The target was a 2OG-Fe(II) oxygenase from Pseudomonas.

Target sequence: MLIVDDFLPEFEVLREHAERAKFEDVVNDFDGVTYPLICRDIPGLIVESILNKLSNIVGSEILNPTMFMRRSPAGIHCPHQVHSDLSMGRKSLMLYLNHEKDCQGGTSFLSHRDTGISYNPGHPTFAALVVASQNDPDAWDIRDLAEMRPNRAVIFDAARLHRAEPVGGFGSTPQDTRVVLTCFFS

Starting minibinder sequence: SIRRVDGDDDDDDPLDLMMADFERNPQVARAFLNFLLRHAPDDPELFEFFQDFFDRYGDRLEKVLFR

All structures, and the effect of each change on binding, were computed rather than measured.

## Round 1: Leu17 and Leu36

With binder Leu17 changed to Tyr and Leu36 to Arg, the target was predicted to be bound far worse than by the starting design, which remained the running best. In helix 1, Tyr17 still lay against target Tyr119 and Asp157, but binder Pro14 and Asp21 lost packing, perhaps displaced by the larger ring. In helix 2, Arg36 gave up leucine's slight contact with target Phe126. Either change could have been responsible.

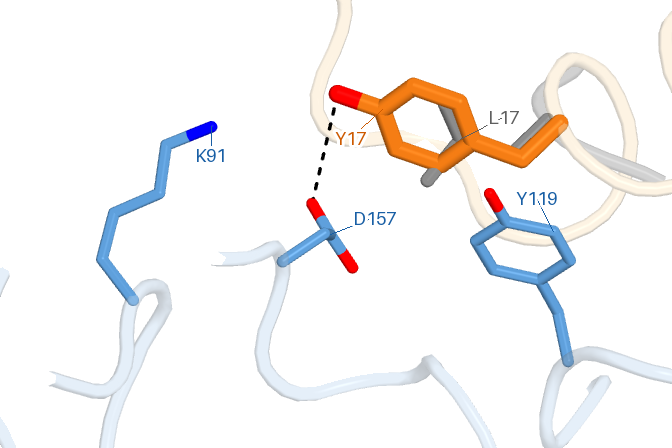
Binder Leu17 to Tyr, with the old side chain gray, the new one orange, and target Lys91, Tyr119 and Asp157 blue. These views use one predicted model apiece and draw its polar contacts as dashes; the text counts only contacts that most of the models share.

## Round 2: Leu17

Changing binder Leu17 to Gln was expected to weaken binding, and it was dropped. Glutamine stayed against target Tyr119 and replaced packing against target Asp157 with a hydrogen bond. That bond apparently did not compensate for losing a hydrophobic side chain beside the aromatic ring.

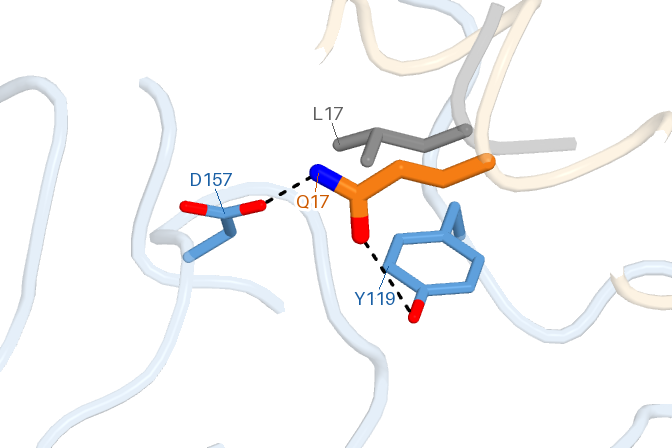
Binder Leu17 to Gln, with target Tyr119 and Asp157.

## Round 3: Asp10

Following Asp10 to Leu, in the binder's acidic loop, the modelled complex showed essentially unchanged binding. Aspartate had grazed target Lys91, whereas leucine settled against target Leu2, Lys91, Ile155 and Phe156. Binder Pro14 meanwhile lost target Leu86 and Pro121, possibly offsetting the new packing. The running best stood.

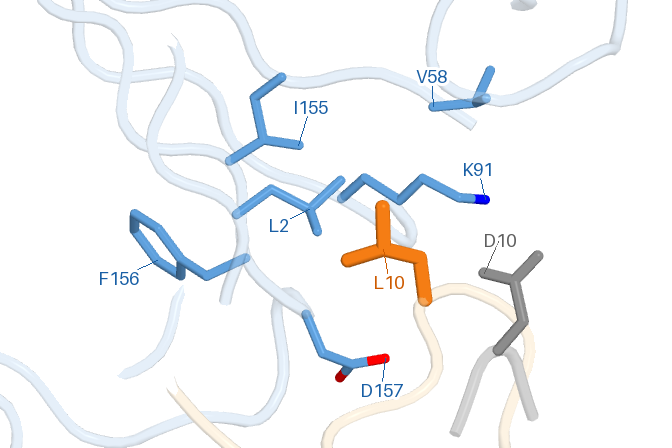
Binder Asp10 to Leu, with target Leu2, Lys91, Ile155 and Phe156.

## Round 4: Asp10 and Met18

For binder Asp10 to Glu with Met18 to Phe, predicted binding was sharply down, and neither was kept. Glu10 found no lasting partner. On helix 1, Phe18 retained methionine's contact with target Pro121 and added target Ile117 and Tyr119, while binder Pro14 lost target Leu86. These contacts did not explain so large a drop.

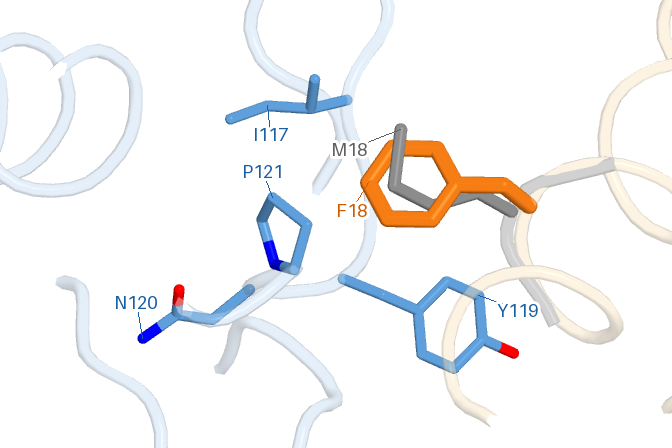
Binder Met18 to Phe, with target Ile117, Tyr119, Asn120 and Pro121.

## Round 5: Asp6

The binder variant Asp6 to Gly showed no real change in computed affinity and was set aside. This loop aspartate had formed a salt bridge with target Arg160 while sitting near the like charge of target Asp144. Glycine removed both the attraction and the repulsion, which may have cancelled out.

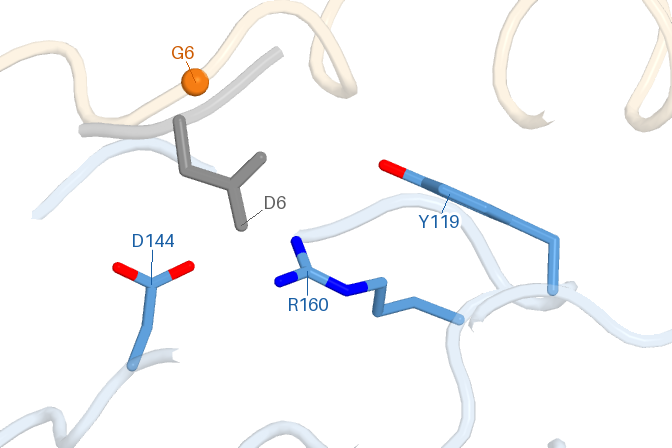
Binder Asp6 to Gly, with target Tyr119, Asp144 and Arg160.

## Round 6: Asp12

The predicted effect of binder Asp12 to Gly was neutral, so aspartate stayed. A glancing contact between this loop position and target Arg90 became a backbone hydrogen bond, but binder Pro14 lost target Pro121, plausibly an even trade.

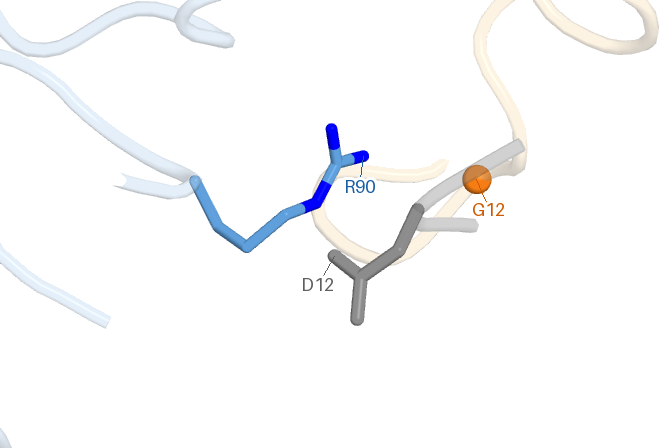
Binder Asp12 to Gly, with target Arg90.

## Round 7: Arg4 and Leu17

Following binder Arg4 to Glu and Leu17 to Val, the target was predicted to be held far more weakly than by the running best, and both were discarded. On the binder's strand, Glu4 rested against target Leu2 as arginine had. The shorter Val17 reached target Tyr119 but no longer Asp157, and binder Asp21 lost its salt bridge to target Arg143. Valine's reach may have been the problem, although the charge reversal was not tested separately.

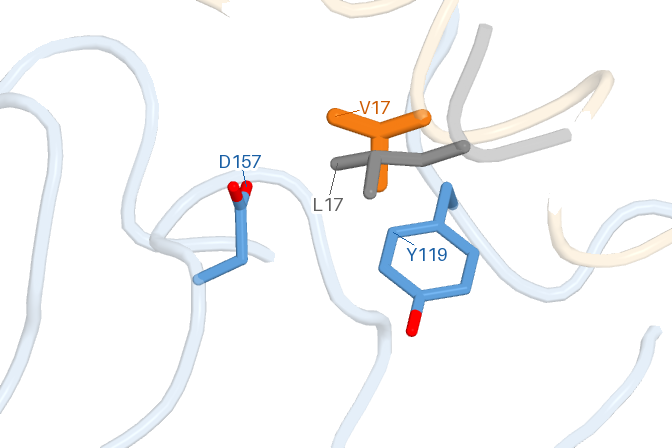
Binder Leu17 to Val, with target Tyr119 and Asp157.

## Round 8: Asp9 and Leu46

Binder Asp9 to Arg with Leu46 to Val was expected to weaken binding greatly, and the pair was dropped. Loop position 9 went from having no stable partner to brushing target Asp157. In helix 3, leucine had covered target Thr125 and Phe126, while valine scarcely reached Thr125. Lost hydrophobic packing was a likely contributor.

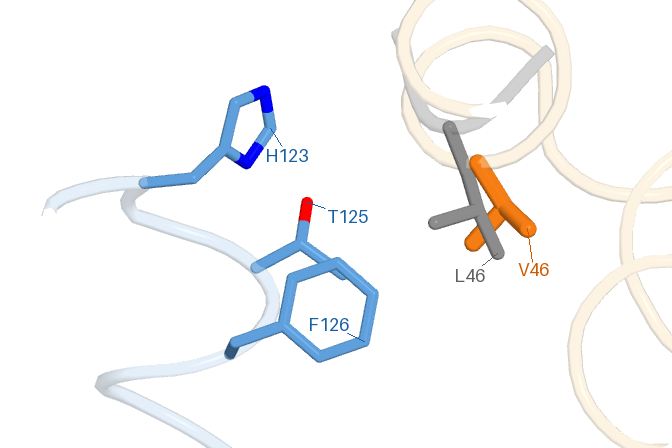
Binder Leu46 to Val, with target His123, Thr125 and Phe126.

## Round 9: Asp12 and Phe35

After binder Asp12 to Thr and Phe35 to Leu, the modelled complex showed severely impaired binding, and neither change was retained. Asp12 had skimmed target Arg90, and Phe35, in helix 2, had lain against target Thr115, Phe126 and Leu129. The new binder could not be placed reliably, leaving no new contacts to interpret.

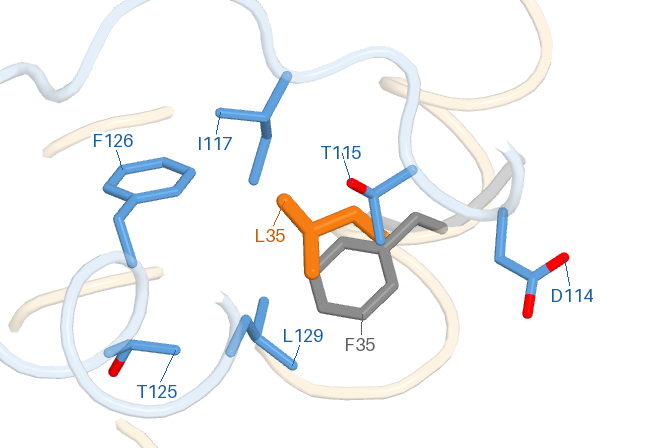
Binder Phe35 to Leu, with target Thr115, Phe126 and Leu129.

## Round 10: Pro14 and Glu45

For binder Pro14 to Val with Glu45 to Ser, predicted binding was up, and this became the running best. In helix 1, Val14 kept target Ala159 but gave up Leu86 and Pro121. In helix 3, glutamate had hardly met target His123, whereas serine hydrogen-bonded to it through both backbone and side chain. Binder Asp43 also gained a hydrogen bond to target Thr125. The small serine may have let this helix sit closer, though neither change was tried alone.

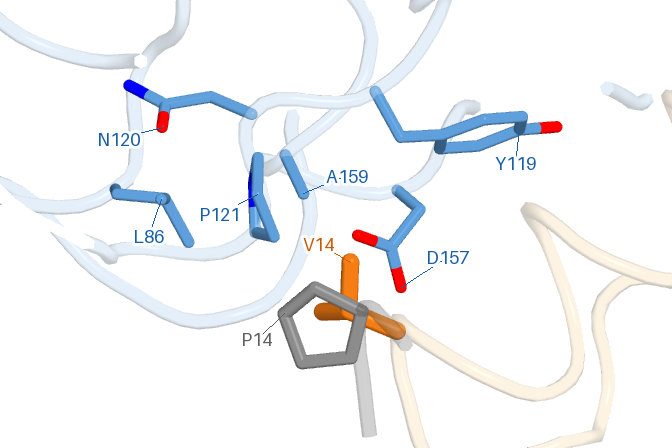
Binder Pro14 to Val, with target Leu86, Pro121 and Ala159.

## Round 11: Val28

The binder variant Val28 to Asn gained computed affinity and was carried forward. Like valine, this helix 2 asparagine lay against target Gly116, but it also hydrogen-bonded to target Ser111, Ser118 and Arg143. An amide can both donate and accept hydrogen bonds, which probably suited this polar patch enough to outweigh binder Asp21 and Asn25 losing their links to target Arg143.

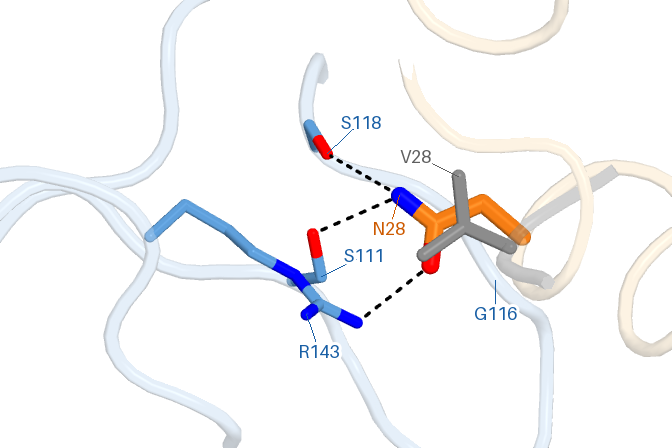
Binder Val28 to Asn, with target Ser111, Gly116, Ser118 and Arg143.

## Round 12: Ala31

For binder Ala31 to Asn, in helix 2, the prediction was neutral, and alanine stayed. Light contacts along target Arg113 to Gly116 gave way to a hydrogen bond with the Arg113 backbone. That bond may merely have replaced one with water.

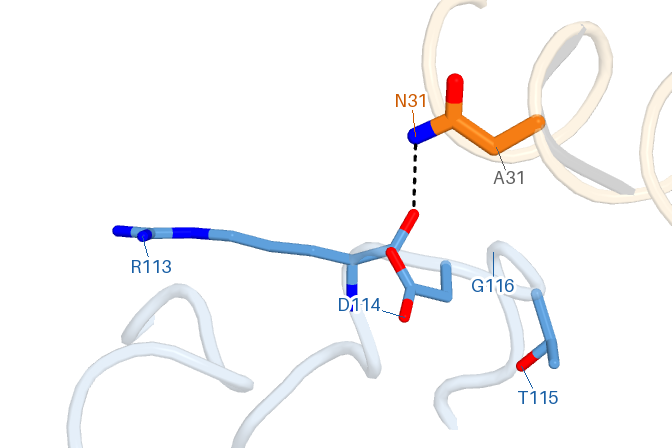
Binder Ala31 to Asn, with target Arg113, Asp114, Thr115 and Gly116.

## Round 13: Leu17 and Phe32

Following binder Leu17 to Ile and Phe32 to Tyr, the target was predicted to be bound less well than by the running best, which stood. Tyr32 preserved the helix 2 backbone bond to target Thr115 and the packing against target Ile117 and Phe126. Ile17, like valine earlier, kept target Tyr119 but lost Asp157. Binder Asn28 also lost target Ser118, and binder Leu46 lost target Phe126. Either isoleucine's branching or the added hydroxyl could have disturbed the fit.

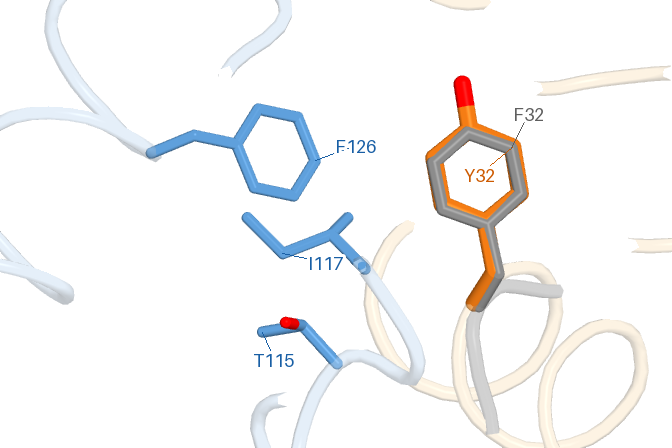
Binder Phe32 to Tyr, with target Thr115, Ile117 and Phe126.

## Round 14: Asp10

Binder Asp10 to Gln was expected to leave binding about as it was, and it was not adopted. Glutamine lost the faint contact with target Lys91 and formed nothing lasting, suggesting that aspartate had contributed little here.

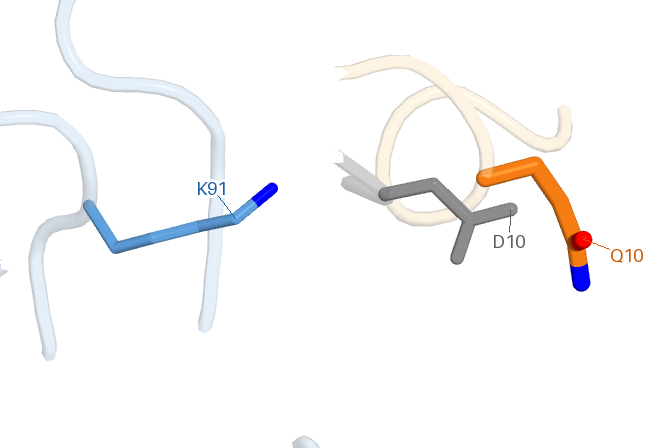
Binder Asp10 to Gln, with target Lys91.

## Round 15: Asp12 and Phe22

With binder Asp12 to Gly and Phe22 to Tyr, the modelled complex bound about as before, and neither was kept. Asp12 by now had a backbone hydrogen bond to target Arg90, which glycine simply preserved. In helix 1, Tyr22 turned a marginal contact with target Gly116 into a hydrogen bond to its backbone, without evident benefit.

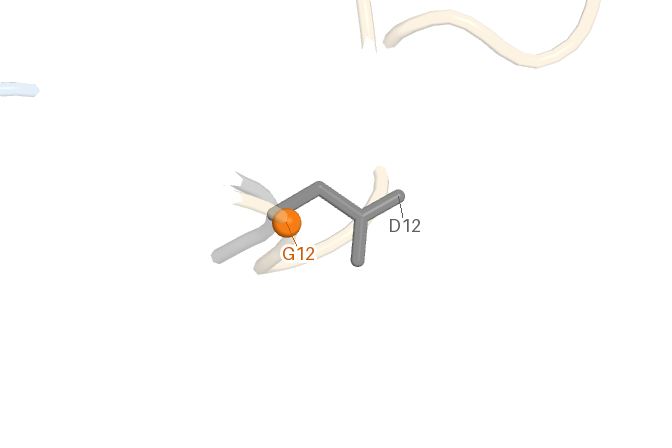
Binder Asp12 to Gly, with no target residue near enough to be drawn.

## Round 16: Asp10 and Asp11

For binder Asp10 to Leu with Asp11 to Asn, predicted binding rose, and both entered the running best. Leu10 traded a slight touch on target Lys91 for packing against target Leu2, and the previously unengaged position 11 made a backbone hydrogen bond to target Lys91. Binder Asp6 gained a salt bridge to target Arg143 and binder Asp9 a hydrogen bond to target Tyr119, although binder Asn28 lost its bonds to target Ser118 and Arg143.

Reducing the loop's crowded negative charge may have helped it settle. Leu10 alone had been neutral on an earlier design, so the gain could have come from Asn11, the pairing or the changed background.

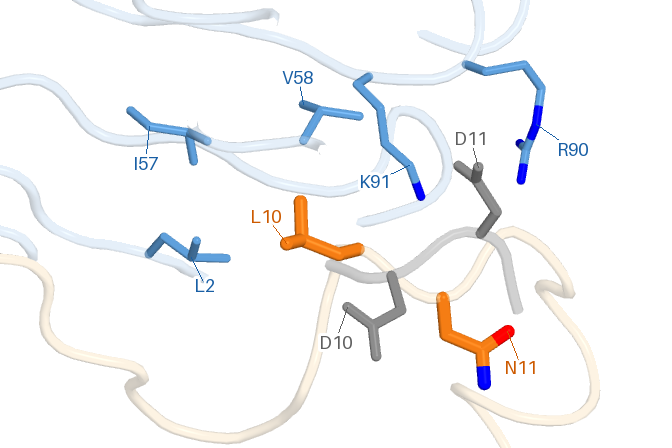
Binder Asp10 to Leu and Asp11 to Asn, with target Leu2, Ile57, Val58, Arg90 and Lys91.

## Round 17: Asp13 and Phe35

The binder variant combining Asp13 to Trp and Phe35 to Leu showed a large loss in computed affinity and was rejected. Loop position 13, previously free, now lay against target Leu86, Arg90 and Ala159. Leu35 kept target Thr115, Phe126 and Leu129 but lost Thr125. The binder shifted, and its strand lost packing at Ile2 and the backbone bond from Arg3 to target Ile3. Both variants carrying Leu35 fared badly, hinting that the aromatic ring mattered, but neither isolated it.

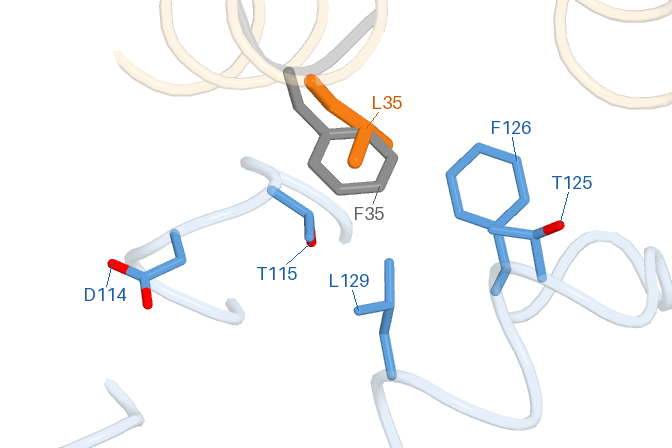
Binder Phe35 to Leu, with target Thr115, Thr125, Phe126 and Leu129.

## The design and its interface

The best design overall came from round 16 and was predicted to bind far better than the start. It carried Asp10 to Leu, Asp11 to Asn, Pro14 to Val, Val28 to Asn and Glu45 to Ser.

Final sequence: SIRRVDGDDLNDDVLDLMMADFERNPQNARAFLNFLLRHAPDDPSLFEFFQDFFDRYGDRLEKVLFR

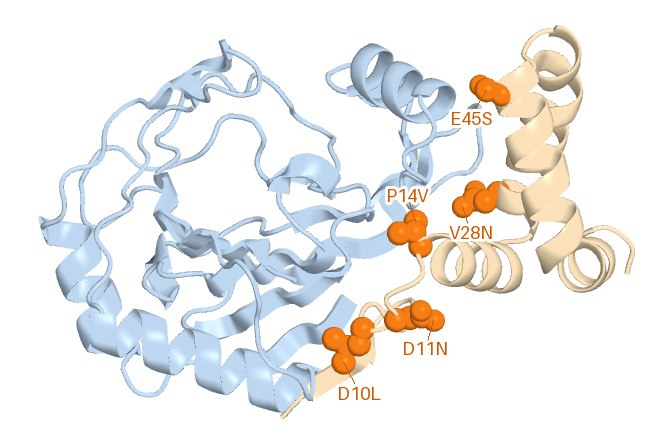
The final complex, with the target pale blue, the binder pale orange and the side chains that differ from the start as orange spheres.

The predictions favored a binder whose strand paired through Arg3 and Val5 with the backbone of target Ile3 and Met1, and whose helices covered two hydrophobic patches. Binder Leu17 and Met18 supplied aliphatic side chains around target Tyr119 and Pro121, while binder Phe32, Phe35, Leu46 and Phe49 gathered large nonpolar groups around target Phe126.

Beside those patches, the predictions favored compact polar residues: binder Asn28 near target Ser111 and, in combination with Val14, binder Ser45 at target His123. They also favored a less acidic binder loop carrying Leu10 and Asn11.

Replacing binder Leu17 was the clearest thing to avoid, since every variant that did so lost predicted affinity. Smaller residues at binder positions 35 and 46, Phe at 18 and Tyr at 32 were also disfavored, though only in paired changes. Extra packing or a new hydrogen bond was often not enough to improve the prediction.